# Mutations in a minibinder against the aspartate carbamoyltransferase regulatory chain

The target was the aspartate carbamoyltransferase regulatory chain from Methanosphaera stadtmanae.

Target sequence: MTKSELKVKRIKNGTVIDHITANRSLNILNMLKLPDDETAIMVAINVESSDMGRKDIIKIEGRELSQDEVDKLVLLAPQATLNIIRDYQNIRKSHLHLMDEITDVVTCSNPNCITNSNEPIQKRFAVQNKQPITLRCYYCERTMEYDDIESQF

Starting binder: DAADRREIRRLARRYRRAGRRLPSQADVEELQAINIALFEIYEEHKDKPEDDPLRVAARRLATRVNRLLLRAIPAVKNGESRVLKAGPQ

Folding the sequences together gives this model.
Amino acid sequence: MTKSELKVKRIKNGTVIDHITANRSLNILNMLKLPDDETAIMVAINVESSDMGRKDIIKIEGRELSQDEVDKLVLLAPQATLNIIRDYQNIRKSHLHLMDEITDVVTCSNPNCITNSNEPIQKRFAVQNKQPITLRCYYCERTMEYDDIESQF
Amino acid sequence: DAADRREIRRLARRYRRAGRRLPSQADVEELQAINIALFEIYEEHKDKPEDDPLRVAARRLATRVNRLLLRAIPAVKNGESRVLKAGPQ
Repeated sequence: MTKSELKVKRIKNGTVIDHITANRSLNILNMLKLPDDETAIMVAINVESSDMGRKDIIKIEGRELSQDEVDKLVLLAPQATLNIIRDYQNIRKSHLHLMDEITDVVTCSNPNCITNSNEPIQKRFAVQNKQPITLRCYYCERTMEYDDIESQF
Repeated sequence: DAADRREIRRLARRYRRAGRRLPSQADVEELQAINIALFEIYEEHKDKPEDDPLRVAARRLATRVNRLLLRAIPAVKNGESRVLKAGPQ
């Protein structure tokens, strides 16, 4: 039914984050420090998706994500598609891919972990499970789940 | 554009009505529709400066709508979580 679908005009420049797990767009907006008074955004929540059944979509006018933001996005929405739009054209489409090991994007939730000391130790995590996401710290073996990860952003 | 200014005022009234309902209910769909309509108005005037009064009006209302959306979405999820956590006493 065409009228039940949300039709959103193509943005001139910016970022479209598509295929977000339904109802998870808040976590991504919080990580990006959005909304603010200067950035136009559109959020489509729990819309139909041929690939996922239901999804969220975020469109951000005039902003491209930094690599640090992309690294965090992978943890929050590993199924998402990142689209960079310039002059109304999608110049880059990236399917996010959660690698088997994560370094430095998050902090171990164990306050006694050696990686949470003043020593310059690279934080390393094995991805124990992708959906739902579970990380295991390389050093203290503490397990972190989505809420433990999301709360850090 | 006088038509778009009138539409922004109408969307503002819809936003205020939506903000008076419980966040955990159907207001997410209404707020989503309002946000999309505002984004469409904003993009229709993309050739104007960012400080154009119509663009500023659309953007500022969309920011308020998005902030309410962000509160409304967690209330729906927290409502389900609170119900599950508070289960049989």

Every structure and binding outcome here was predicted by computation, and none was measured in an assay.

1. The first variant carried Gln32Glu, in helix 2 of the binder. The glutamine had rested against target Ala44 and hydrogen-bonded to the backbone of Ile45. The mutation was predicted to diminish binding, so the starting design remained the current lead. No reliable model of the complex emerged. Glutamate has nearly the shape of glutamine, so its charge, or its inability to donate a hydrogen bond, may have been the problem.

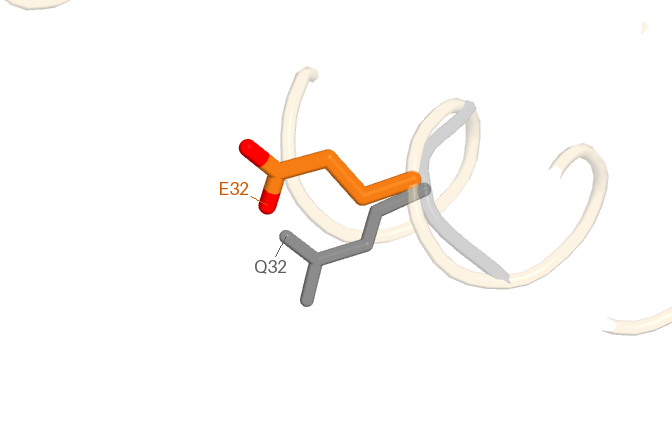
Gln32Glu, with the old binder overlaid on the new pose, the old side chain gray and the new one orange; target residues, blue in close-ups, are too distant to appear here. The close-ups each come from a single predicted structure, whose polar contacts are dashed; the text goes by what most predictions agree on, which may be fewer bonds.

2. Next came Gln32Leu/Asn35Glu/Glu43Gly/Arg59Leu. Binder Gln32 had bonded to the target strand at Ile45, while Asn35 grazed the same strand from Ile41 to Val43. Binder Glu43 had touched target Ile11, close to Glu61, and Arg59 in helix 3 had engaged target Glu38 and the backbone of Asp37. Predicted binding was greatly diminished, and the set was dropped. The binder could not be placed with confidence. Lost backbone hydrogen bonds were a plausible cause, though no single mutation could be blamed.

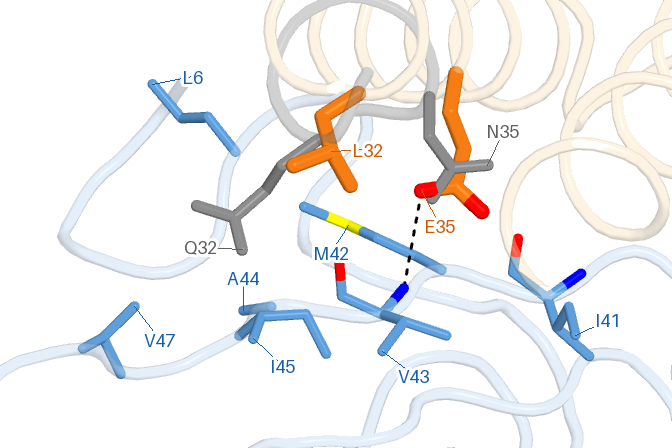
Asn35Glu and Gln32Leu, with target Leu6, Ile41 through Ile45, and Val47.

3. Lys77Ser shortened a helix 3 residue that had only brushed target Asn23. It was predicted to diminish binding and was not kept. The binder's placement was uncertain, and so faint a contact did not explain the loss.

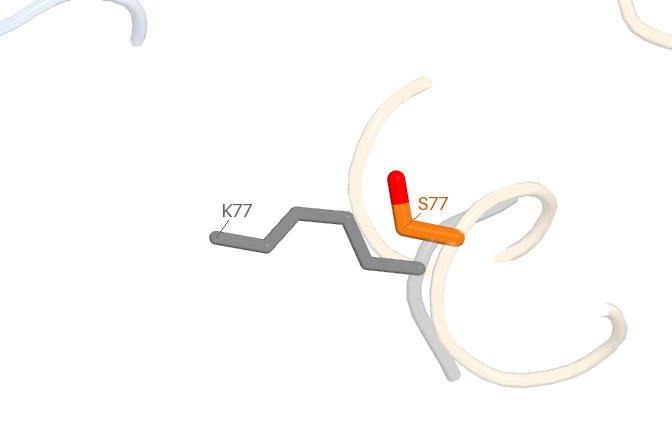
Lys77Ser, with the old binder overlaid on the new pose and no target residue near enough to draw.

4. Glu40Asn changed a helix 2 residue that had made only glancing contact with the target loop of Lys7, Val8 and Lys9. This was predicted to boost binding greatly, and the variant became the current lead. Asn40 hydrogen-bonded to the backbone of target Lys7 and Lys9 and lay against Lys9, while binder Asn35 gained a bond to the backbone of target Val43. Two lysines might seem to invite an acid, but the useful partner was probably their backbone, which the shorter side chain fitted better.

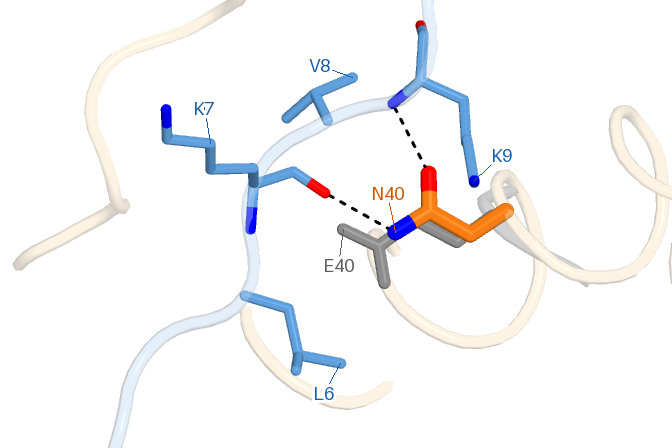
Glu40Asn beside target Leu6, Lys7, Val8 and Lys9.

5. In helix 3, Leu70Met replaced a leucine seated against target Leu26, Leu29 and Pro35. Predicted binding was essentially unchanged, and the leucine stayed. Methionine touched Leu29 and Pro35 as the binder shifted, gaining contacts at the target's N-terminus but losing some along its own helix 3. These changes may have cancelled out.

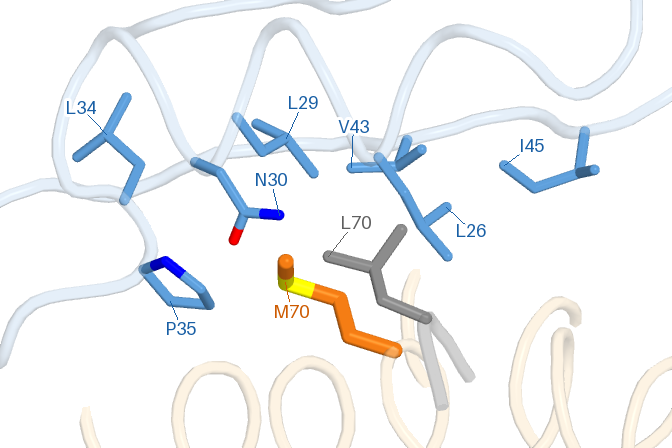
Leu70Met among target residues including Leu26, Leu29 and Pro35.

6. Glu43Gln neutralized a helix 2 residue that lay against target Lys9 and near the like charge of Glu61. Computed binding held level, so the current lead stood. Gln43 kept the Lys9 contact and hydrogen-bonded to Glu61. However, the binder moved and lost other contacts, including the salt bridge from its Glu44 to target Lys9, which perhaps offset the local gain.

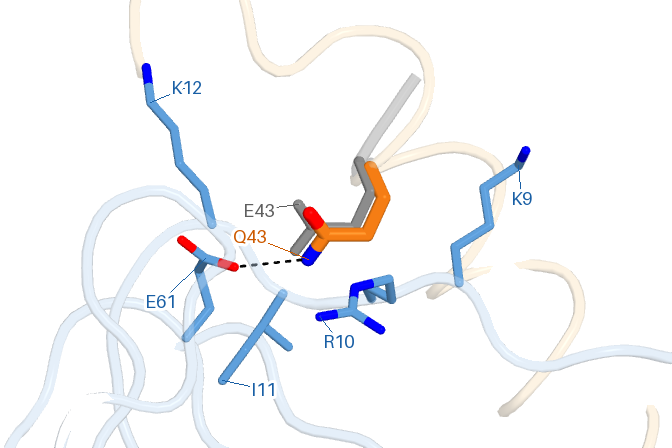
Glu43Gln with target Lys9 through Lys12 and Glu61.

7. Glu44Arg reversed the charge of the helix 2 residue that formed that salt bridge with target Lys9. It made no appreciable difference to predicted binding and was not adopted. The arginine scarcely reached Lys9, suggesting that the bridge had contributed little, as is common for ion pairs exposed to water.

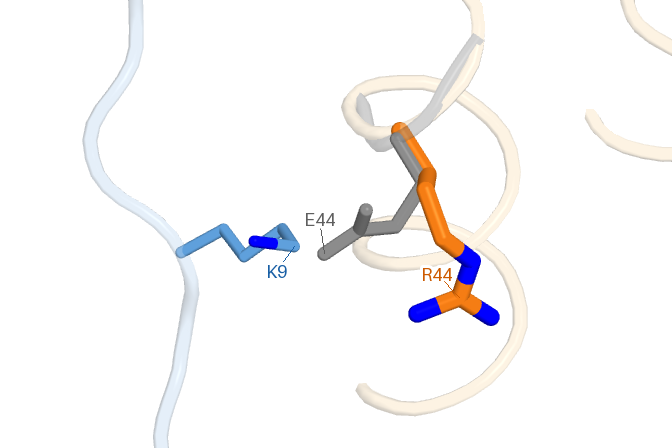
Glu44Arg next to target Lys9.

8. This variant combined Glu29Asp/Glu43Gln/Lys46Ile/Asn66Leu. Binder Glu29 had lacked a stable partner, Glu43 had sat by target Lys9 and Glu61, and loop residue Lys46 had touched target Lys12 and formed a salt bridge with Glu61. In helix 3, Asn66 had met target Pro35 and Ile41, bonding to the latter's backbone. Together the mutations were predicted to boost binding, and all four entered the current lead. In a shifted pose, Leu66 lay against target Pro35, Ile41 and Val43, and Ile46 against Lys12 and Glu61. Binder Gln43 bonded to Glu61, Asp29 grazed target Lys3, and Asp47 gained a salt bridge with Lys12. Better hydrophobic packing may have helped, but only Glu43Gln had been tried alone, without effect.

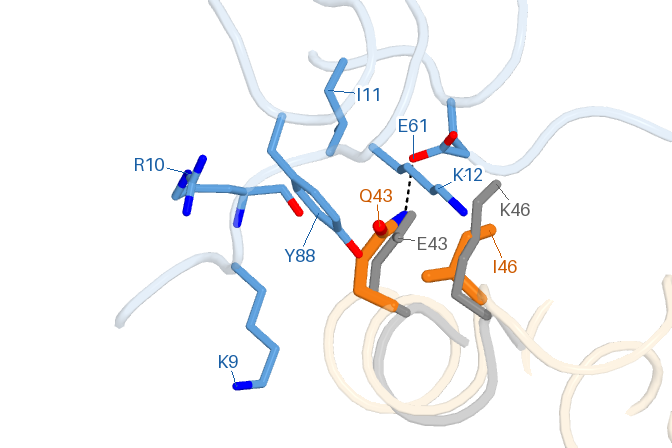
Glu43Gln and Lys46Ile with target Lys9 through Lys12, Glu61 and Tyr88.

9. Lys85Gly removed a binder loop side chain with no lasting target contact. Binding was predicted to stay much the same, and the lysine was retained. Gly85 skimmed target Ser4 to Leu6, while binder Gln32 left target Ala44 and Ile45 and bonded to the backbone of Val43, apparently an even trade.

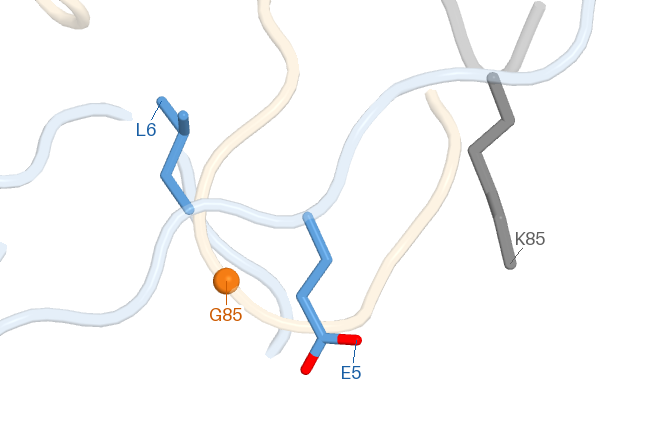
Lys85Gly near target Glu5 and Leu6, with the old binder overlaid on the new pose.

10. Pro88Asn altered another binder loop residue without a regular partner. The prediction showed neither boosted nor diminished binding, leaving the current lead in place. Asparagine found no stable contact either, so the position probably mattered little to the interface.

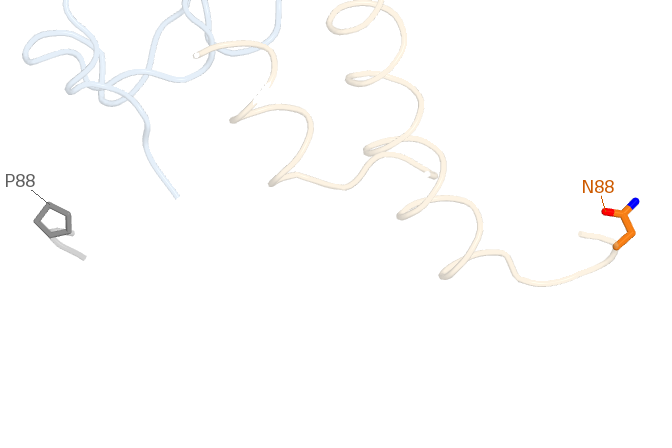
Pro88Asn, with the old binder overlaid on the new pose and no target residue within drawing range.

11. The next set was Phe39Met/Asn40Asp/Gln43Ala/Arg59Leu. From helix 2, Phe39 had spanned target Val8, Ile11, Ala40, Ile41, Met42 and Lys59. Binder Asn40 had bonded to the backbone of target Lys7 and Lys9, Gln43 to Glu61, and Arg59 to the backbone of Asp37. The combination was predicted to diminish binding and was set aside. Met39 reached only target Ala40 to Met42, and the other three positions kept some packing but lost those hydrogen bonds. Both the smaller hydrophobic footprint and the missing bonds could have contributed.

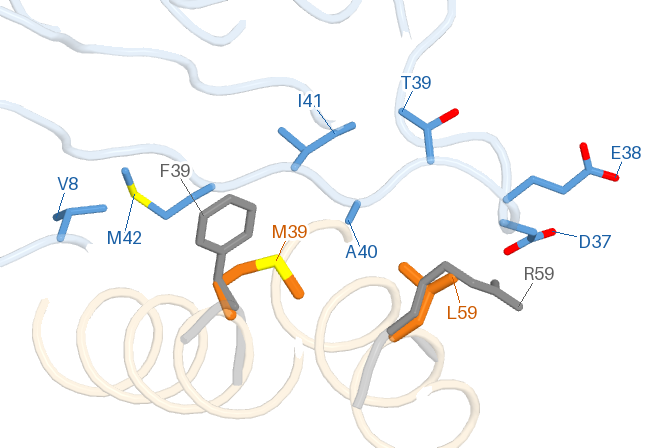
Phe39Met and Arg59Leu with target Val8 and Asp37 through Met42.

12. Leu66Tyr put an aromatic ring where the binder's leucine had nestled against target Pro35, Ile41 and Val43. Modelled binding was diminished, so leucine stayed. Tyrosine kept those partners, added Met42 and bonded to the backbone of Val43, but binder Asn35 lost its bonds to the backbone of Ile41 and Val43. The bulkier residue seemed to gain its contacts at a neighbor's expense.

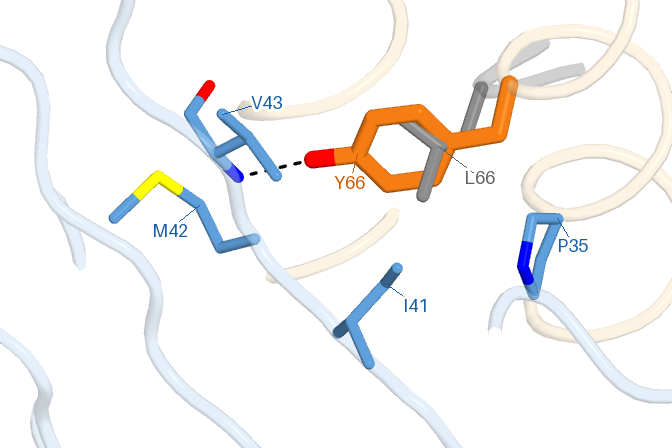
Leu66Tyr against target Pro35, Ile41, Met42 and Val43.

13. Leu70Met came up again, with the binder's leucine now touching only target Leu26 and Leu29. It was predicted to boost binding slightly and joined the current lead. Methionine held both leucines and also reached Pro35, while binder Thr63, Leu66 and Ile73 gained contacts on the same patch. Its longer, flexible chain may have suited the pose adopted in variant 8, which would explain why it had made no difference earlier.

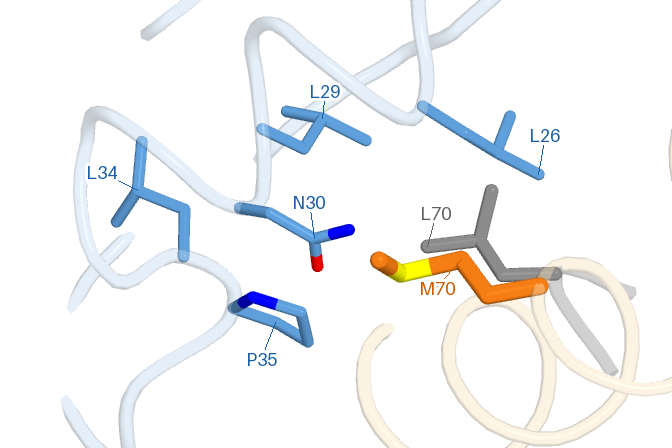
Leu70Met with target Leu26, Leu29, Asn30, Leu34 and Pro35.

14. Ala33Glu/Ile34Val/Gln43Ile/Glu44Arg fell entirely within helix 2. Ala33 had brushed target Leu6, Ile34 had lacked a steady partner, and both Gln43 and Glu44 had touched target Lys9, with Gln43 also bonding to Glu61. Predicted binding hardly moved, and none of the four was kept. Ile43 lay against target Lys9, Ile11 and Glu61, perhaps making up in packing for the lost bond. Arg44 paired with target Glu5 but approached the positive Lys9, and Glu33 only grazed target Met1.

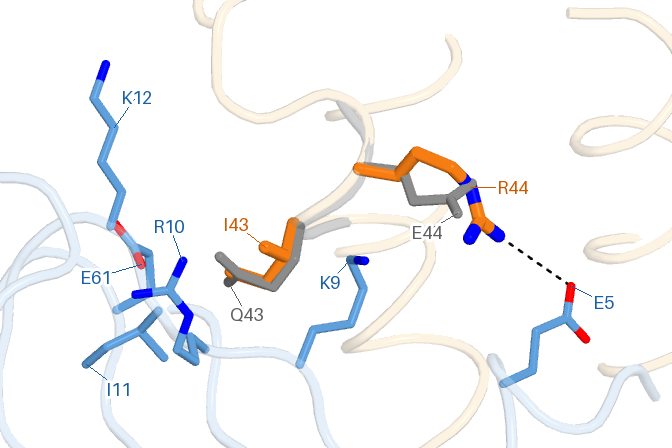
Gln43Ile and Glu44Arg with target Glu5, Lys9 through Lys12, and Glu61.

15. Then came Arg20Ala/Asn35Gln/Asn40Asp/Gln43Ile. Arg20, in helix 1, had made no persistent target contact. Binder Asn35 had bonded to the target backbone at Ile41 and Val43, Asn40 had done so at Lys7 and Lys9, and Gln43 had bonded to Glu61. The variant was predicted to bind about as well as the current lead, which was retained. Gln35 kept the Val43 bond and touched target Met42, Asp40 kept the Lys9 bond, Ile43 again reached target Ile11, and Ala20 stayed uninvolved. That aspartate was tolerated here suggested that length mattered more than charge at position 40.

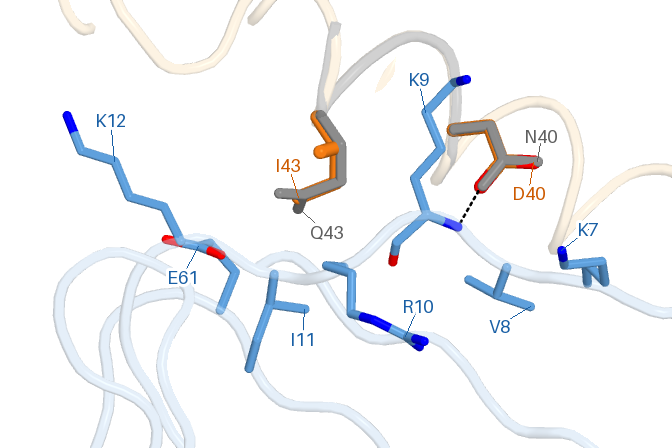
Gln43Ile and Asn40Asp with target Lys7 through Lys12 and Glu61.

16. Gln32Phe/Asn35Ile/Ile46Val/Asp47Tyr changed helix 2 and the loop after it. Binder Gln32 and Asn35 had hydrogen-bonded to the target backbone at Ile41, Val43 and Ile45. Binder Ile46 had touched target Lys12 and Glu61, and Asp47 had formed a salt bridge with Lys12. These mutations were predicted to diminish binding sharply and were discarded. There was no trustworthy pose to inspect. As in variant 2, both amides facing the target strand were gone, a likely cause, although the loop mutations could have shared the blame.

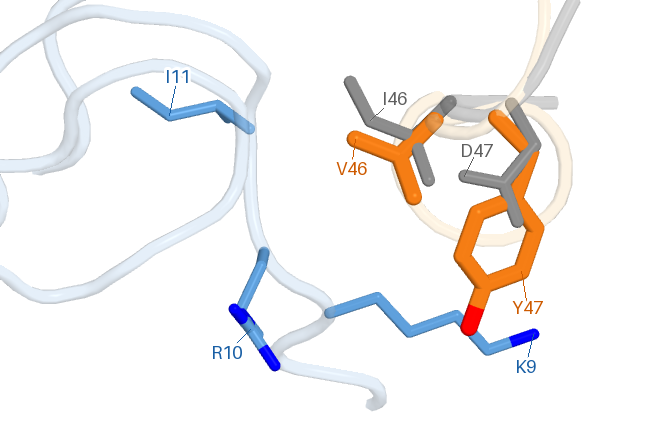
Ile46Val and Asp47Tyr near target Lys9, Arg10 and Ile11, with the old binder overlaid on the new pose.

The best design overall was variant 13, which carried Glu29Asp/Glu40Asn/Glu43Gln/Lys46Ile/Asn66Leu/Leu70Met. Its interface was modelled with confidence, and it was predicted to bind far better than the start.

Final binder: DAADRREIRRLARRYRRAGRRLPSQADVDELQAINIALFNIYQEHIDKPEDDPLRVAARRLATRVLRLLMRAIPAVKNGESRVLKAGPQ

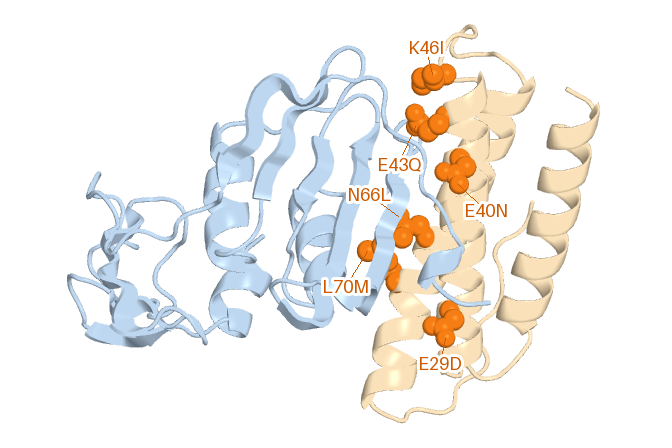
The whole final complex, with the target pale blue, the binder pale orange and the side chains that differ from the start as orange spheres.

Above all, the predictions favored polar side chains on helix 2 that hydrogen-bonded to the target's backbone. Binder Gln32 and Asn35 served the strand from Ile41 to Ile45, and Asn40, the clearest single gain, served the loop from Lys7 to Lys9. Between them, binder Ile36 and Phe39 covered hydrophobic surface around target Val8 and Met42.

On helix 3, the favored design had aliphatic side chains, Leu66 and, by a small margin, Met70, against the patch formed by target Leu26, Leu29, Pro35, Ile41 and Val43. Binder Arg59 and Arg67 engaged the loop around target Asp37. Across the interface, binder Ile46 and Asp47 met target Lys12, while positions 43 and 44 accepted varied chemistry.

The predictions argued against glutamate at binder position 32 or 40, tyrosine at 66 and, for unclear reasons, serine at 77. They also disfavored combinations that removed both amides at 32 and 35, or that gave up Phe39 along with nearby hydrogen bonds.